Designing an antibody against a YCII-related domain-containing protein

The surface this antibody covers is built from two helical stretches and the loops beside them. One stretch is rich in lysines, while the other mixes acidic side chains and a lysine with small nonpolar ones. The target is a YCII-related domain-containing protein from Pseudomonadota, and the sequence shown may be just one domain of it. The binder is an antibody Fv, the paired variable domains of a heavy and a light chain.

Target sequence: MQFLALYTADSMGPPDAEHMKKMGALIDKQKKAGKLISTGGLKLRDKNGLRIRQKNGAATIENGGAAWAGATGWALLQAETREELVADVKEFLAVAGDGVSEVIEISDAPPEMKS

Starting design: VH: QVQLQQSGAELVKPGASVKLSCKASGYTFTNYLMYWVKQRPGQGLEWIGEIYPKNDDTNFNEKFKSKATLTVDKSSSTAYMQLSSLTSEDSAVYYCTRGTYFRYWGQGTLVTVSA VL: DIQMTQSPASLSVSVGETVTITCRASENIKGMVAWYQQKQGKSPQLLVYAADILKDGVPSRFSGSGSGTQYSLKINSLQSEDFGSYYCQHTWELPLTFGGGTKLEIK

The predicted pose of the binder on its target:
């Protein structure tokens, strides 16, 4: 099973060098344990986000807003059970600090087209 | 259906070397660290080290760094541990295991070092 | 290196009793603890990981708990198949280290 995880920190203080080193070690560890496929940072959506909506063939662009303020990190995770996923996120939060990880299971393949 | 099949028991002389094998099946061998653990009779468990088959990266418990050499054969999905300069203190059961929480264990290989 | 001090080293108990095994880490390991059961002549088997998560198929009479430097494995209503050796292990950083073990004997 694959999951998208989005991390929002409770506070955004500047990380020190030891913190960044531990985060790098965790990323390497989880990749080599087959748990982490890829990960990265996200800029805040209220300053750097876009929403592009298509309605009846017409596209509109909405730049980010306060209601979108949220996650600053993302990860593509995999686990065989929900319990394993929870353990992996707990390990991440132990390094990342107090905050919230929202985790959503990813569909394996596109839905079969209607005949 | 992850399986780790280890080589058979070894009876060896002091000063010799021995090469133990761990054949993996049921998963993509190159995507996961393989760990090695020592257990002396009636004693606890010691982590020896680990190897990442994709690129041969290793980490060792300092106690075993000069004793153990870890290698892999990707084509046969087999991990190897060579123990050198054997003494009676190397008489133990040696396990291979996979997973950050050692979820999957081989059956163990008994090494007996005897004059 | 992080040392895991496990107690008791051995314990003799009757079926139906409740057992608690403890591990103390020499520094904060942030809940990154696993527990293993080993029956005589067999490989160790994972019971609990991330301090309090049961591996699939492990009976609910087993539970893990703790935080910081102190962690416990509890076995409620002990069964005859539960005897053997138990080990804690931290997974926080290298080198990985195990507790000294607890031999659980059934009276």
């Amino acid at each position: 099973m694959q999951f998208l995880a989005l991390y929002t920190a409770d506070s955004m203080g500047p990380p020190d060098a030891e913190h960044m080193k531990k985060m790098g070690a965790l990323i390497d560890k989880q990749k080599k344990a087959g748990k982490l496929i890829s990960t990265g940072g996200l800029k805040l959506r209220d300053k750097n986000g876009l929403r592009i909506r298509q309605k009846n063939g017409a596209a509109t662009i909405e730049n980010g807003g306060a209601a979108w303020a949220g996650a600053t990190g993302w990860a593509l995770l995999q686990a065989e059970t929900r319990e394993e996923l929870v353990a992996d996120v707990k390990e991440f939060l132990a390094v990342a600090g107090d905050g919230v990880s929202e985790v959503i299971e990813i569909s394996d393949a596109p839905p079969e087209m209607k005949s | 259906q992850v399986q780790l099949q280890q080589s058979g028991a070894e009876l060896v002389k002091p000063g010799a070397s021995v090469k133990l094998s761990c054949k993996a099946s049921g998963y993509t061998f190159t995507n996961y660290l393989m760990y090695w653990v020592k257990q002396r009779p009636g004693q606890g468990l010691e982590w020896i080290g680990e190897i990442y088959p994709k690129n041969d990266d290793t980490n060792f418990n300092e106690k075993f760094k000069s004793k153990a050499t870890l290698t892999v054969d990707k084509s046969s999905s087999t991990a190897y541990m060579q123990l050198s300069s054997l003494t009676s203190e190397d008489s133990a059961v040696y396990y291979c295991t996979r997973g950050t929480y050692f979820r999957y264990w081989g059956q163990g290989t008994l090494v007996t070092v005897s004059a | 290196d992080i040392q895991m001090t496990q107690s008791p080293a051995s314990l003799s108990v009757s079926v139906g009793e409740t057992v608690t095994i403890t591990c103390r880490a020499s520094e904060n390991i942030k809940g990154m603890v696993a527990w293993y059961q080993q029956k005589q002549g067999k490989s160790p088997q994972l019971l609990v990981y991330a301090a309090d998560i049961l591996k699939d198929g492990v009976p609910s009479r087993f539970s893990g708990s703790g935080s910081g430097t102190q962690y416990s494995l509890k076995i409620n209503s002990l069964q005859s198949e539960d005897f053997g050796s138990y080990y804690c292990q931290h997974t926080w950083e290298l080198p990985l280290t195990f507790g000294g073990g607890t031999k659980l004997e059934i009276k």

Every structure and outcome here is a computational prediction, and none has been measured in an experiment. Antibody residues carry the prefix H: for the heavy chain or L: for the light chain, and residues without a prefix belong to the target. Numbering runs sequentially along each chain and follows no antibody scheme. Each step makes a mutation in the reference, meaning the best design so far, and is judged against it. The starting design is the first reference.

1. What happens with L:I53R, which puts an arginine into CDR-L2, the light chain's second binding loop? Predicted affinity decreases sharply, and the reference stands. L:Ile53 rests against Glu83, Val86 and Ala87 on a target helix. With arginine, the antibody cannot be placed on the target with confidence, so there are no new contacts to inspect. A positive charge near Glu83 might look attractive, but a compact nonpolar side chain probably suits the surface of Val86 and Ala87 better than a long, charged one.

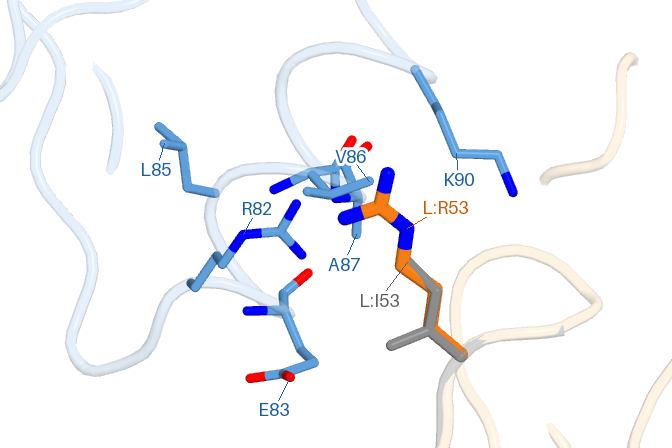
L:I53R is laid onto the earlier design's pose near Glu83, Val86, Ala87 and Lys90, with the old side chain gray, the new one orange and target residues blue. Here and below, any dashes link polar atoms that lie close in one sampled model; the text goes by what most predictions agree on, which may be fewer bonds.

2. How does the design respond to L:W92F, a smaller aromatic ring in CDR-L3? The result is a large predicted loss, and the tryptophan stays. L:Trp92 lies against Ala94 and Val95, a nonpolar patch farther along the same helix, whereas the phenylalanine variant has no dependable binding arrangement. Both residues are aromatic and hydrophobic, so the likely difference is that tryptophan's double ring covers an area that a single ring cannot.

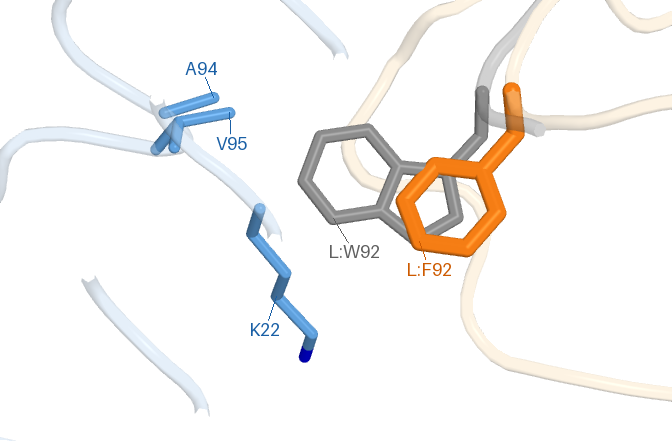
L:W92F is shown with Lys22, Ala94 and Val95.

3. What about L:I53D, which brings a short, negative side chain to CDR-L2? This mutation is predicted to diminish binding greatly and is dropped. In place of the isoleucine's fit against Glu83, Val86 and Ala87, there is again no trustworthy model of the complex. Aspartate could be repelled by Glu83, but arginine fares badly too, so the sign of the charge cannot be the whole explanation. Loss of a snug nonpolar contact would account for both.

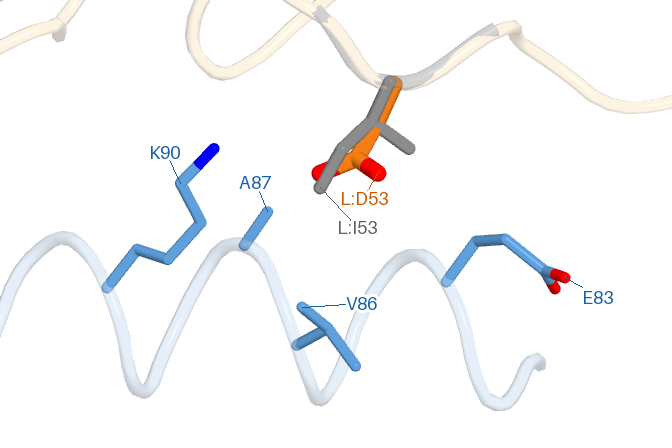
L:I53D is laid onto the earlier design's pose beside Glu83, Val86, Ala87 and Lys90.

4. What does L:Y49W do, enlarging a framework ring just before CDR-L2? Predicted affinity decreases steeply, so the starting design remains the reference. Although it lies outside the binding loops, L:Tyr49 touches Glu83, Glu84 and Ala87 and makes a hydrogen bond to the backbone of Glu84. With tryptophan, the antibody's position becomes uncertain. A wider rigid ring may simply be too much to accommodate so close to the helix.

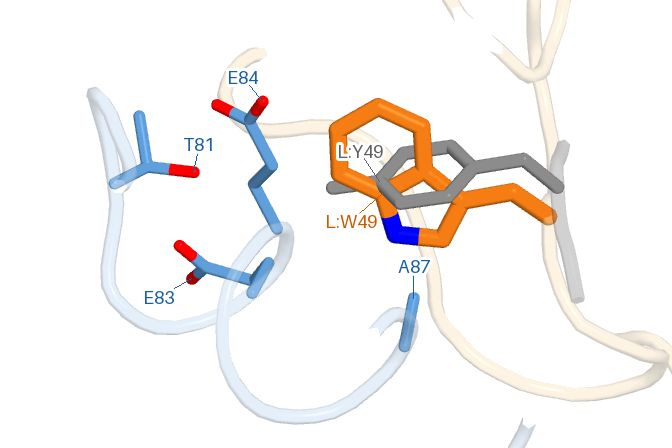
L:Y49W appears alongside Thr81, Glu83, Glu84 and Ala87.

5. Turning to the heavy chain, what follows from H:Y32H in CDR-H1? It brings a predicted gain and becomes the reference. H:Tyr32 leans on Ala33 and Gly34, where the lysine-rich helix gives way to a loop. Histidine instead forms a hydrogen bond to the backbone of Ala33. The end of a helix often leaves carbonyl oxygens without partners, and a small ring bearing an NH group seems well suited to reaching one.

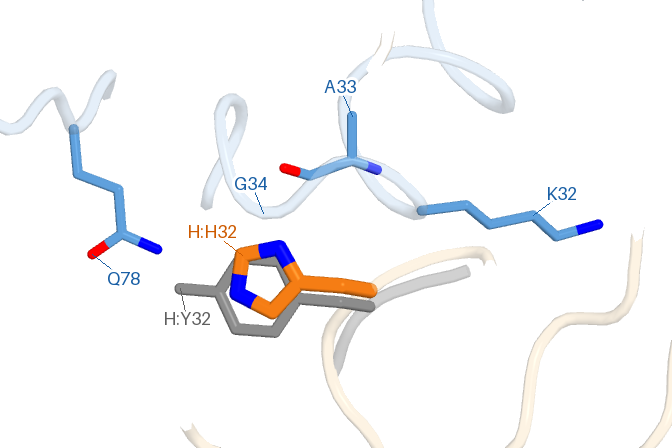
H:Y32H is drawn with Lys32, Ala33, Gly34 and Gln78.

6. Does anything change with H:Y52F, which removes a hydroxyl from CDR-H2? Predicted affinity holds about level, and the reference keeps its tyrosine. Both rings lie against Lys32. Lysine has a long hydrocarbon stem beneath its charged tip, which offers a good surface for an aromatic face. The ring apparently does the work here, with little help from the hydroxyl.

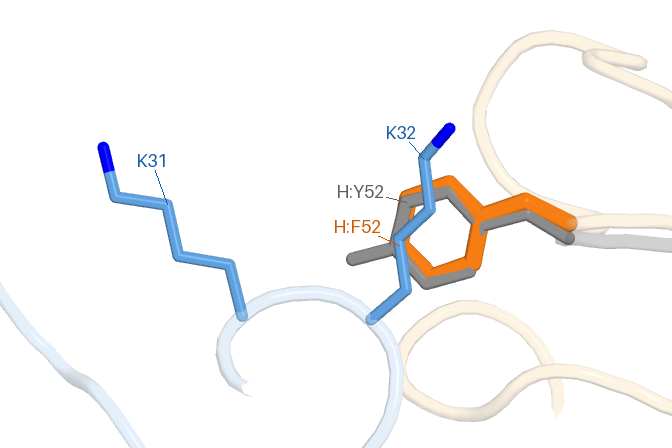
H:Y52F is shown next to Lys31 and Lys32.

7. How does L:Y49M fare, with a flexible side chain replacing the framework ring? It is predicted to boost binding and is carried forward together with H:Y32H. In the reference, L:Tyr49 contacts Glu84 and Ala87, and methionine touches both of these as well as Glu83. The heavy chain also benefits: H:Arg98 gains a salt bridge with Glu80, H:Tyr104 a hydrogen bond to that same glutamate, and H:Tyr101 a hydrogen bond to the backbone of Ala87. A slender, pliable side chain may let the whole antibody settle more comfortably against the helix, which would also fit the result with bulky tryptophan.

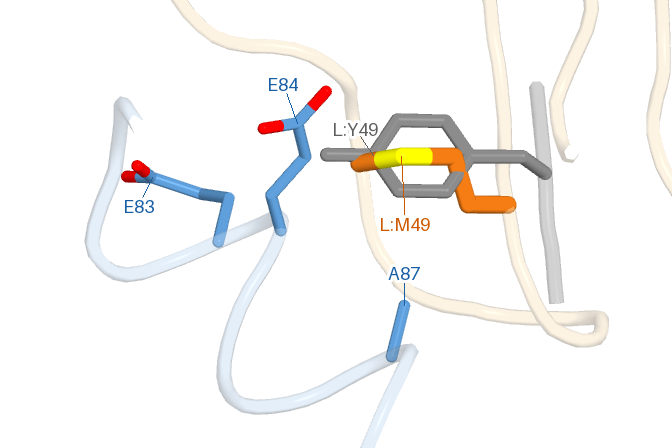
L:Y49M is pictured with Glu83, Glu84 and Ala87.

8. What comes of L:I53Y, an uncharged aromatic residue in CDR-L2? The predicted loss is large, and the isoleucine is retained. In the current reference it nestles against Glu83, Val86 and Lys90, while the tyrosine variant yields no reliable placement. Since tyrosine carries no charge, avoiding charge is not enough. Arginine, aspartate and tyrosine together suggest that this site needs isoleucine's compact shape as well as its nonpolar character.

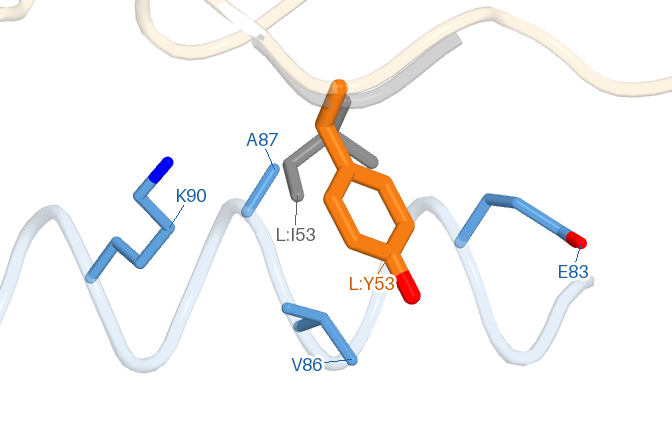
L:I53Y is shown among Glu83, Val86, Ala87 and Lys90.

9. What is the effect of H:H32D, an acidic residue in CDR-H1? Predicted affinity decreases, so histidine stays. Aspartate still touches Ala33, but its hydrogen bond goes to the backbone of Gly34 rather than Ala33. Neighboring H:Asn31 gains a backbone-to-backbone bond with Gly34, and H:Arg103 loses its close contact with Glu84. The new bonds evidently do not compensate. Histidine's advantage over both tyrosine and aspartate may lie in its particular bond to Ala33, since a charged carboxylate has no hydrogen to offer a backbone carbonyl.

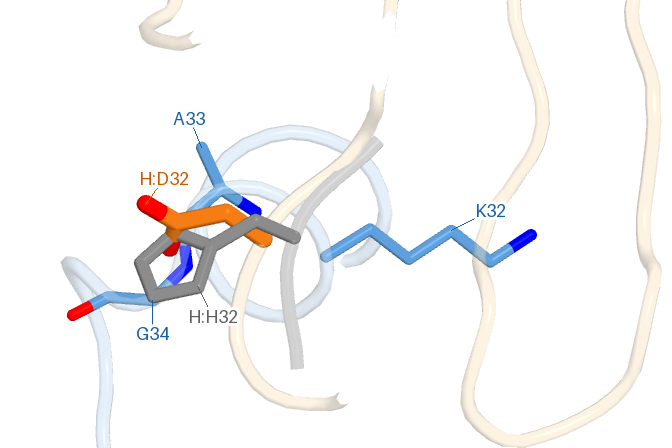
H:H32D is drawn beside Lys32, Ala33 and Gly34.

10. What if CDR-L2 receives L:D56E, lengthening an acidic side chain by one carbon? There is no appreciable predicted change, and the mutation is not kept. L:Asp56 only grazes Thr81 and Glu83. Glutamate reaches far enough to rest on Thr81, but it also brings its negative charge close to Glu83, and H:Arg103 again slips off Glu84. These effects may cancel, or each may be minor at the rim of the interface.

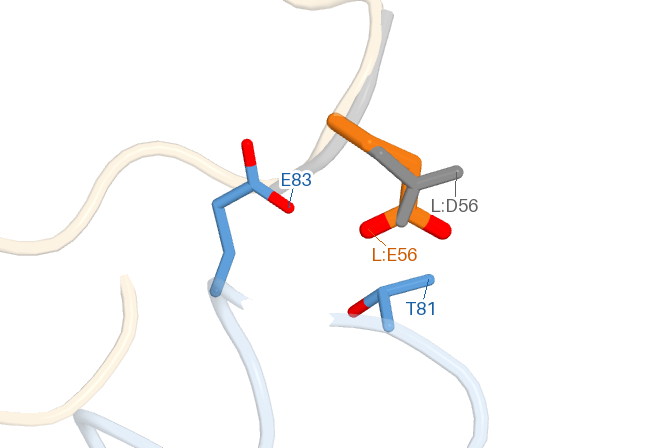
L:D56E appears with Thr81 and Glu83.

11. How much difference does H:Y104F make, taking a hydroxyl from CDR-H3? Predicted binding is much the same, and the reference is unchanged. H:Tyr104 makes a hydrogen bond to Glu80, whereas phenylalanine simply lies against that residue. The bond thus seems dispensable, perhaps because water can replace it or because Glu80 already has a partner in H:Arg98. A hydrogen bond seen in a model need not contribute much.

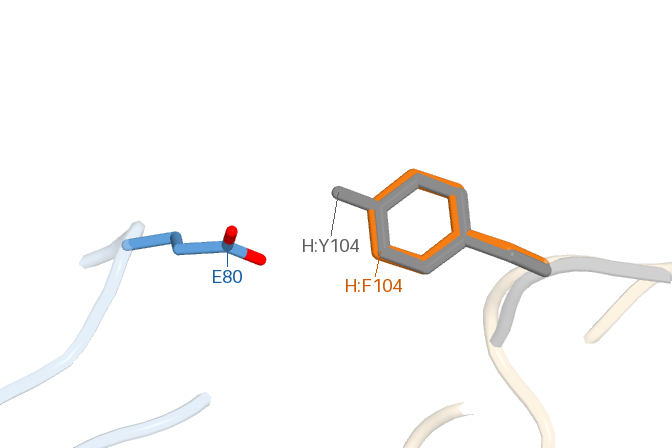
H:Y104F is shown beside Glu80.

12. What happens when L:A50L puts a larger nonpolar residue at the start of CDR-L2? It is predicted to diminish binding severely and is set aside. L:Ala50 sits against Ala87 and Lys90, and its backbone forms a hydrogen bond to Lys90. The leucine variant cannot be positioned with any assurance. Where a backbone comes this near the target, there is probably room for little more than a methyl group, and extra bulk could push the partners apart.

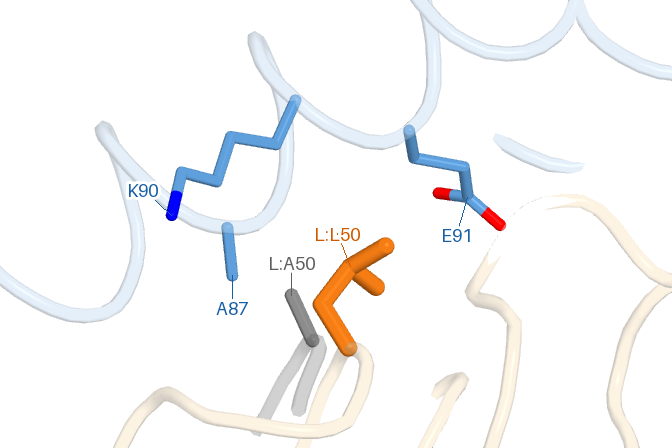
L:A50L is pictured with Ala87, Lys90 and Glu91.

13. Where does H:T100E lead, adding a negative charge to CDR-H3? Predicted affinity stays roughly where it is, so threonine remains. H:Thr100 touches Lys29 and Lys35 and makes a hydrogen bond to Lys35. Glutamate touches both lysines and forms salt bridges with them, but it also comes close to the negative charges of Asp88 and Glu91. The position lies between the basic and acidic parts of the surface, so attraction and repulsion plausibly offset each other.

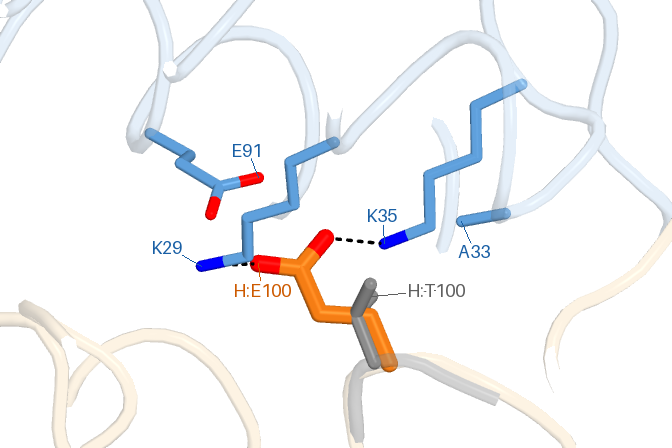
H:T100E is drawn with Lys29, Ala33, Lys35 and Glu91.

14. And next door in CDR-H3, what does H:Y101D do? The predicted effect is negligible, and the reference stands. H:Tyr101 rests on Ala87 and makes a hydrogen bond to its backbone. Aspartate gives up both interactions and sits near the like charge of Glu84, while H:Arg103 loses its snug contact with that glutamate. These changes look unfavorable, so the contacts do not explain the even outcome. It may be that tyrosine contributes little here to begin with.

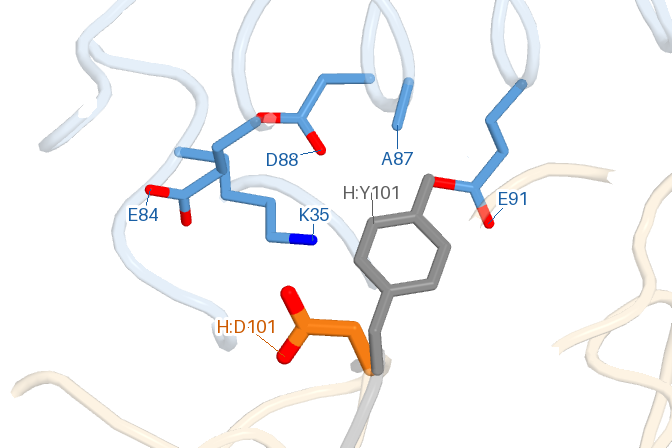
H:Y101D is shown with Lys35, Glu84, Ala87, Asp88 and Glu91.

15. What results from L:D56N, which neutralizes a charge in CDR-L2? There is neither a predicted gain nor a predicted loss to speak of, and aspartate stays. Where L:Asp56 brushes Thr81 and Glu83, asparagine brushes only Glu83. Taken with the glutamate variant, this suggests that the position is too peripheral for modest changes of length or charge to matter. The close contact between H:Arg103 and Glu84 disappears once more without evident cost, making it an unlikely sole cause of the predicted loss in step 9.

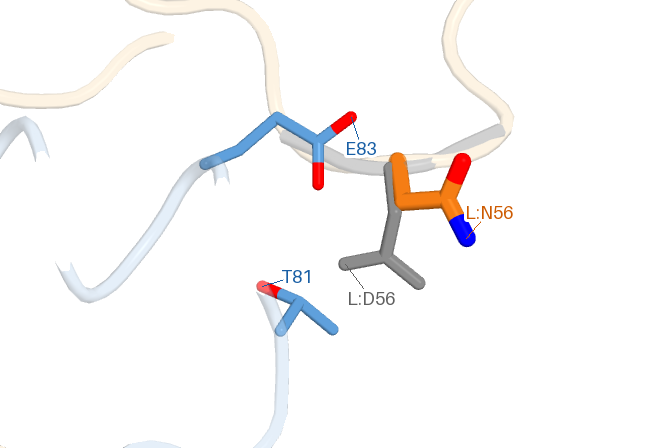
L:D56N appears next to Thr81 and Glu83.

16. How does the design take H:Y52I, a branched aliphatic residue in CDR-H2? Predicted affinity decreases, and the tyrosine is kept. Isoleucine still touches Lys32, but the neighboring loop shifts. H:Leu33 loses both its backbone-to-backbone hydrogen bond and its close contact with Lys32, leaning on Ala33 instead, and H:His32 loses its bond to the backbone of Ala33. Since phenylalanine is tolerated, a flat ring at position 52 probably helps hold CDR-H1 in register with the end of the helix.

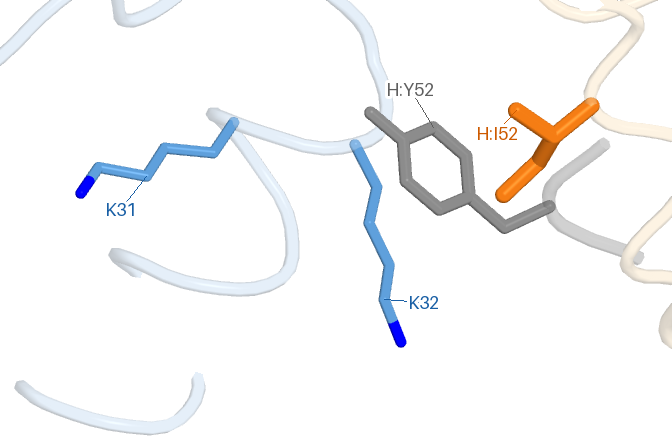
H:Y52I is pictured beside Lys31 and Lys32.

17. What is the outcome of H:Y101R, a positive charge in CDR-H3? The mutation is predicted to boost binding and joins the reference. Like tyrosine, arginine lies against Ala87 and makes a hydrogen bond to its backbone, but it also forms salt bridges with Asp88 and Glu91. These appear to outweigh the nearby positive charge of Lys35. The aspartate result fits if tyrosine has little to lose at this position, while a long cationic side chain can engage acidic partners that neither of the others pairs with.

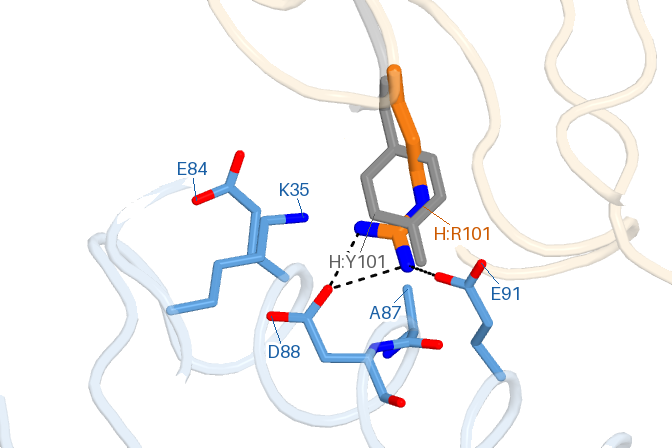
H:Y101R is shown with Lys35, Glu84, Ala87, Asp88 and Glu91.

18. What does H:R98W bring, with a large aromatic ring at the base of CDR-H3? It gives a predicted loss and is not adopted. H:Arg98 forms a salt bridge with Glu80, whereas tryptophan makes no consistent contact with the target, and H:Tyr104 no longer lies against Glu80. On the light chain, L:Met32 picks up a contact with Ala94 and L:Asp56 is no longer close to the like charge of Glu83, but these changes do not make up the difference. Glu80 seems to be better served by a charged partner than by added hydrophobic bulk.

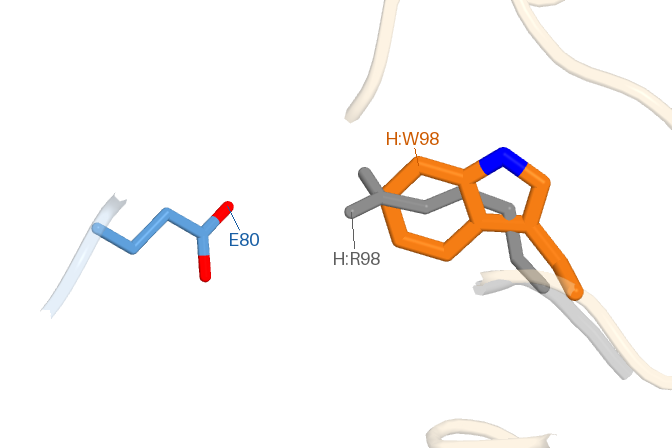
H:R98W is drawn with Glu80.

The best design overall is the one from step 17, carrying H:Y32H/H:Y101R/L:Y49M. It shows a large predicted gain over the starting design, although its modelled interface is only moderately confident.

Final design: VH: QVQLQQSGAELVKPGASVKLSCKASGYTFTNHLMYWVKQRPGQGLEWIGEIYPKNDDTNFNEKFKSKATLTVDKSSSTAYMQLSSLTSEDSAVYYCTRGTRFRYWGQGTLVTVSA VL: DIQMTQSPASLSVSVGETVTITCRASENIKGMVAWYQQKQGKSPQLLVMAADILKDGVPSRFSGSGSGTQYSLKINSLQSEDFGSYYCQHTWELPLTFGGGTKLEIK

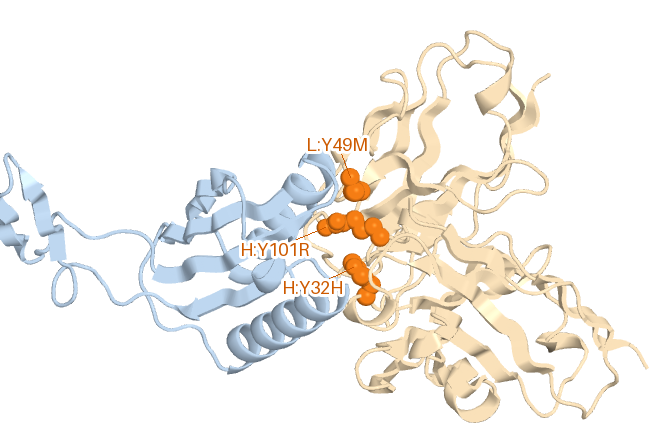
The whole final complex is shown with the target pale blue, the binder pale orange and the side chains that differ from the start as orange spheres.

So what does this target want from a binder? Along the helical stretch from Glu83 to Val95, the predictions favor closely fitted light-chain side chains: flexible methionine at L:49, tiny alanine at L:50, compact isoleucine at L:53 and broad tryptophan at L:92. The largest predicted losses all come from these positions, through extra bulk at L:49 or L:50, a charged or aromatic residue at L:53, or a smaller ring at L:92.

At the end of the lysine-rich helix, the predictions favor histidine at H:32, bonding to the backbone of Ala33, and an aromatic ring at H:52, lying against Lys32. They disfavor aspartate at the former and isoleucine at the latter. The target's acidic residues are best met by CDR-H3 arginines, with H:Arg98 facing Glu80 and H:Arg101 facing Asp88 and Glu91, and trading H:Arg98 for tryptophan is predicted to diminish binding.

The final model also pairs H:Arg103 with Glu80 and Glu84, H:Asp57 with Lys32, L:Asp52 with Lys90 and L:Glu93 with Lys22, though no step tests these salt bridges directly. The substitutions tried at L:56, H:100 and H:104 make little predicted difference. Overall, the predictions favor preserving the close nonpolar fit and placing charges where opposite charges dominate their surroundings.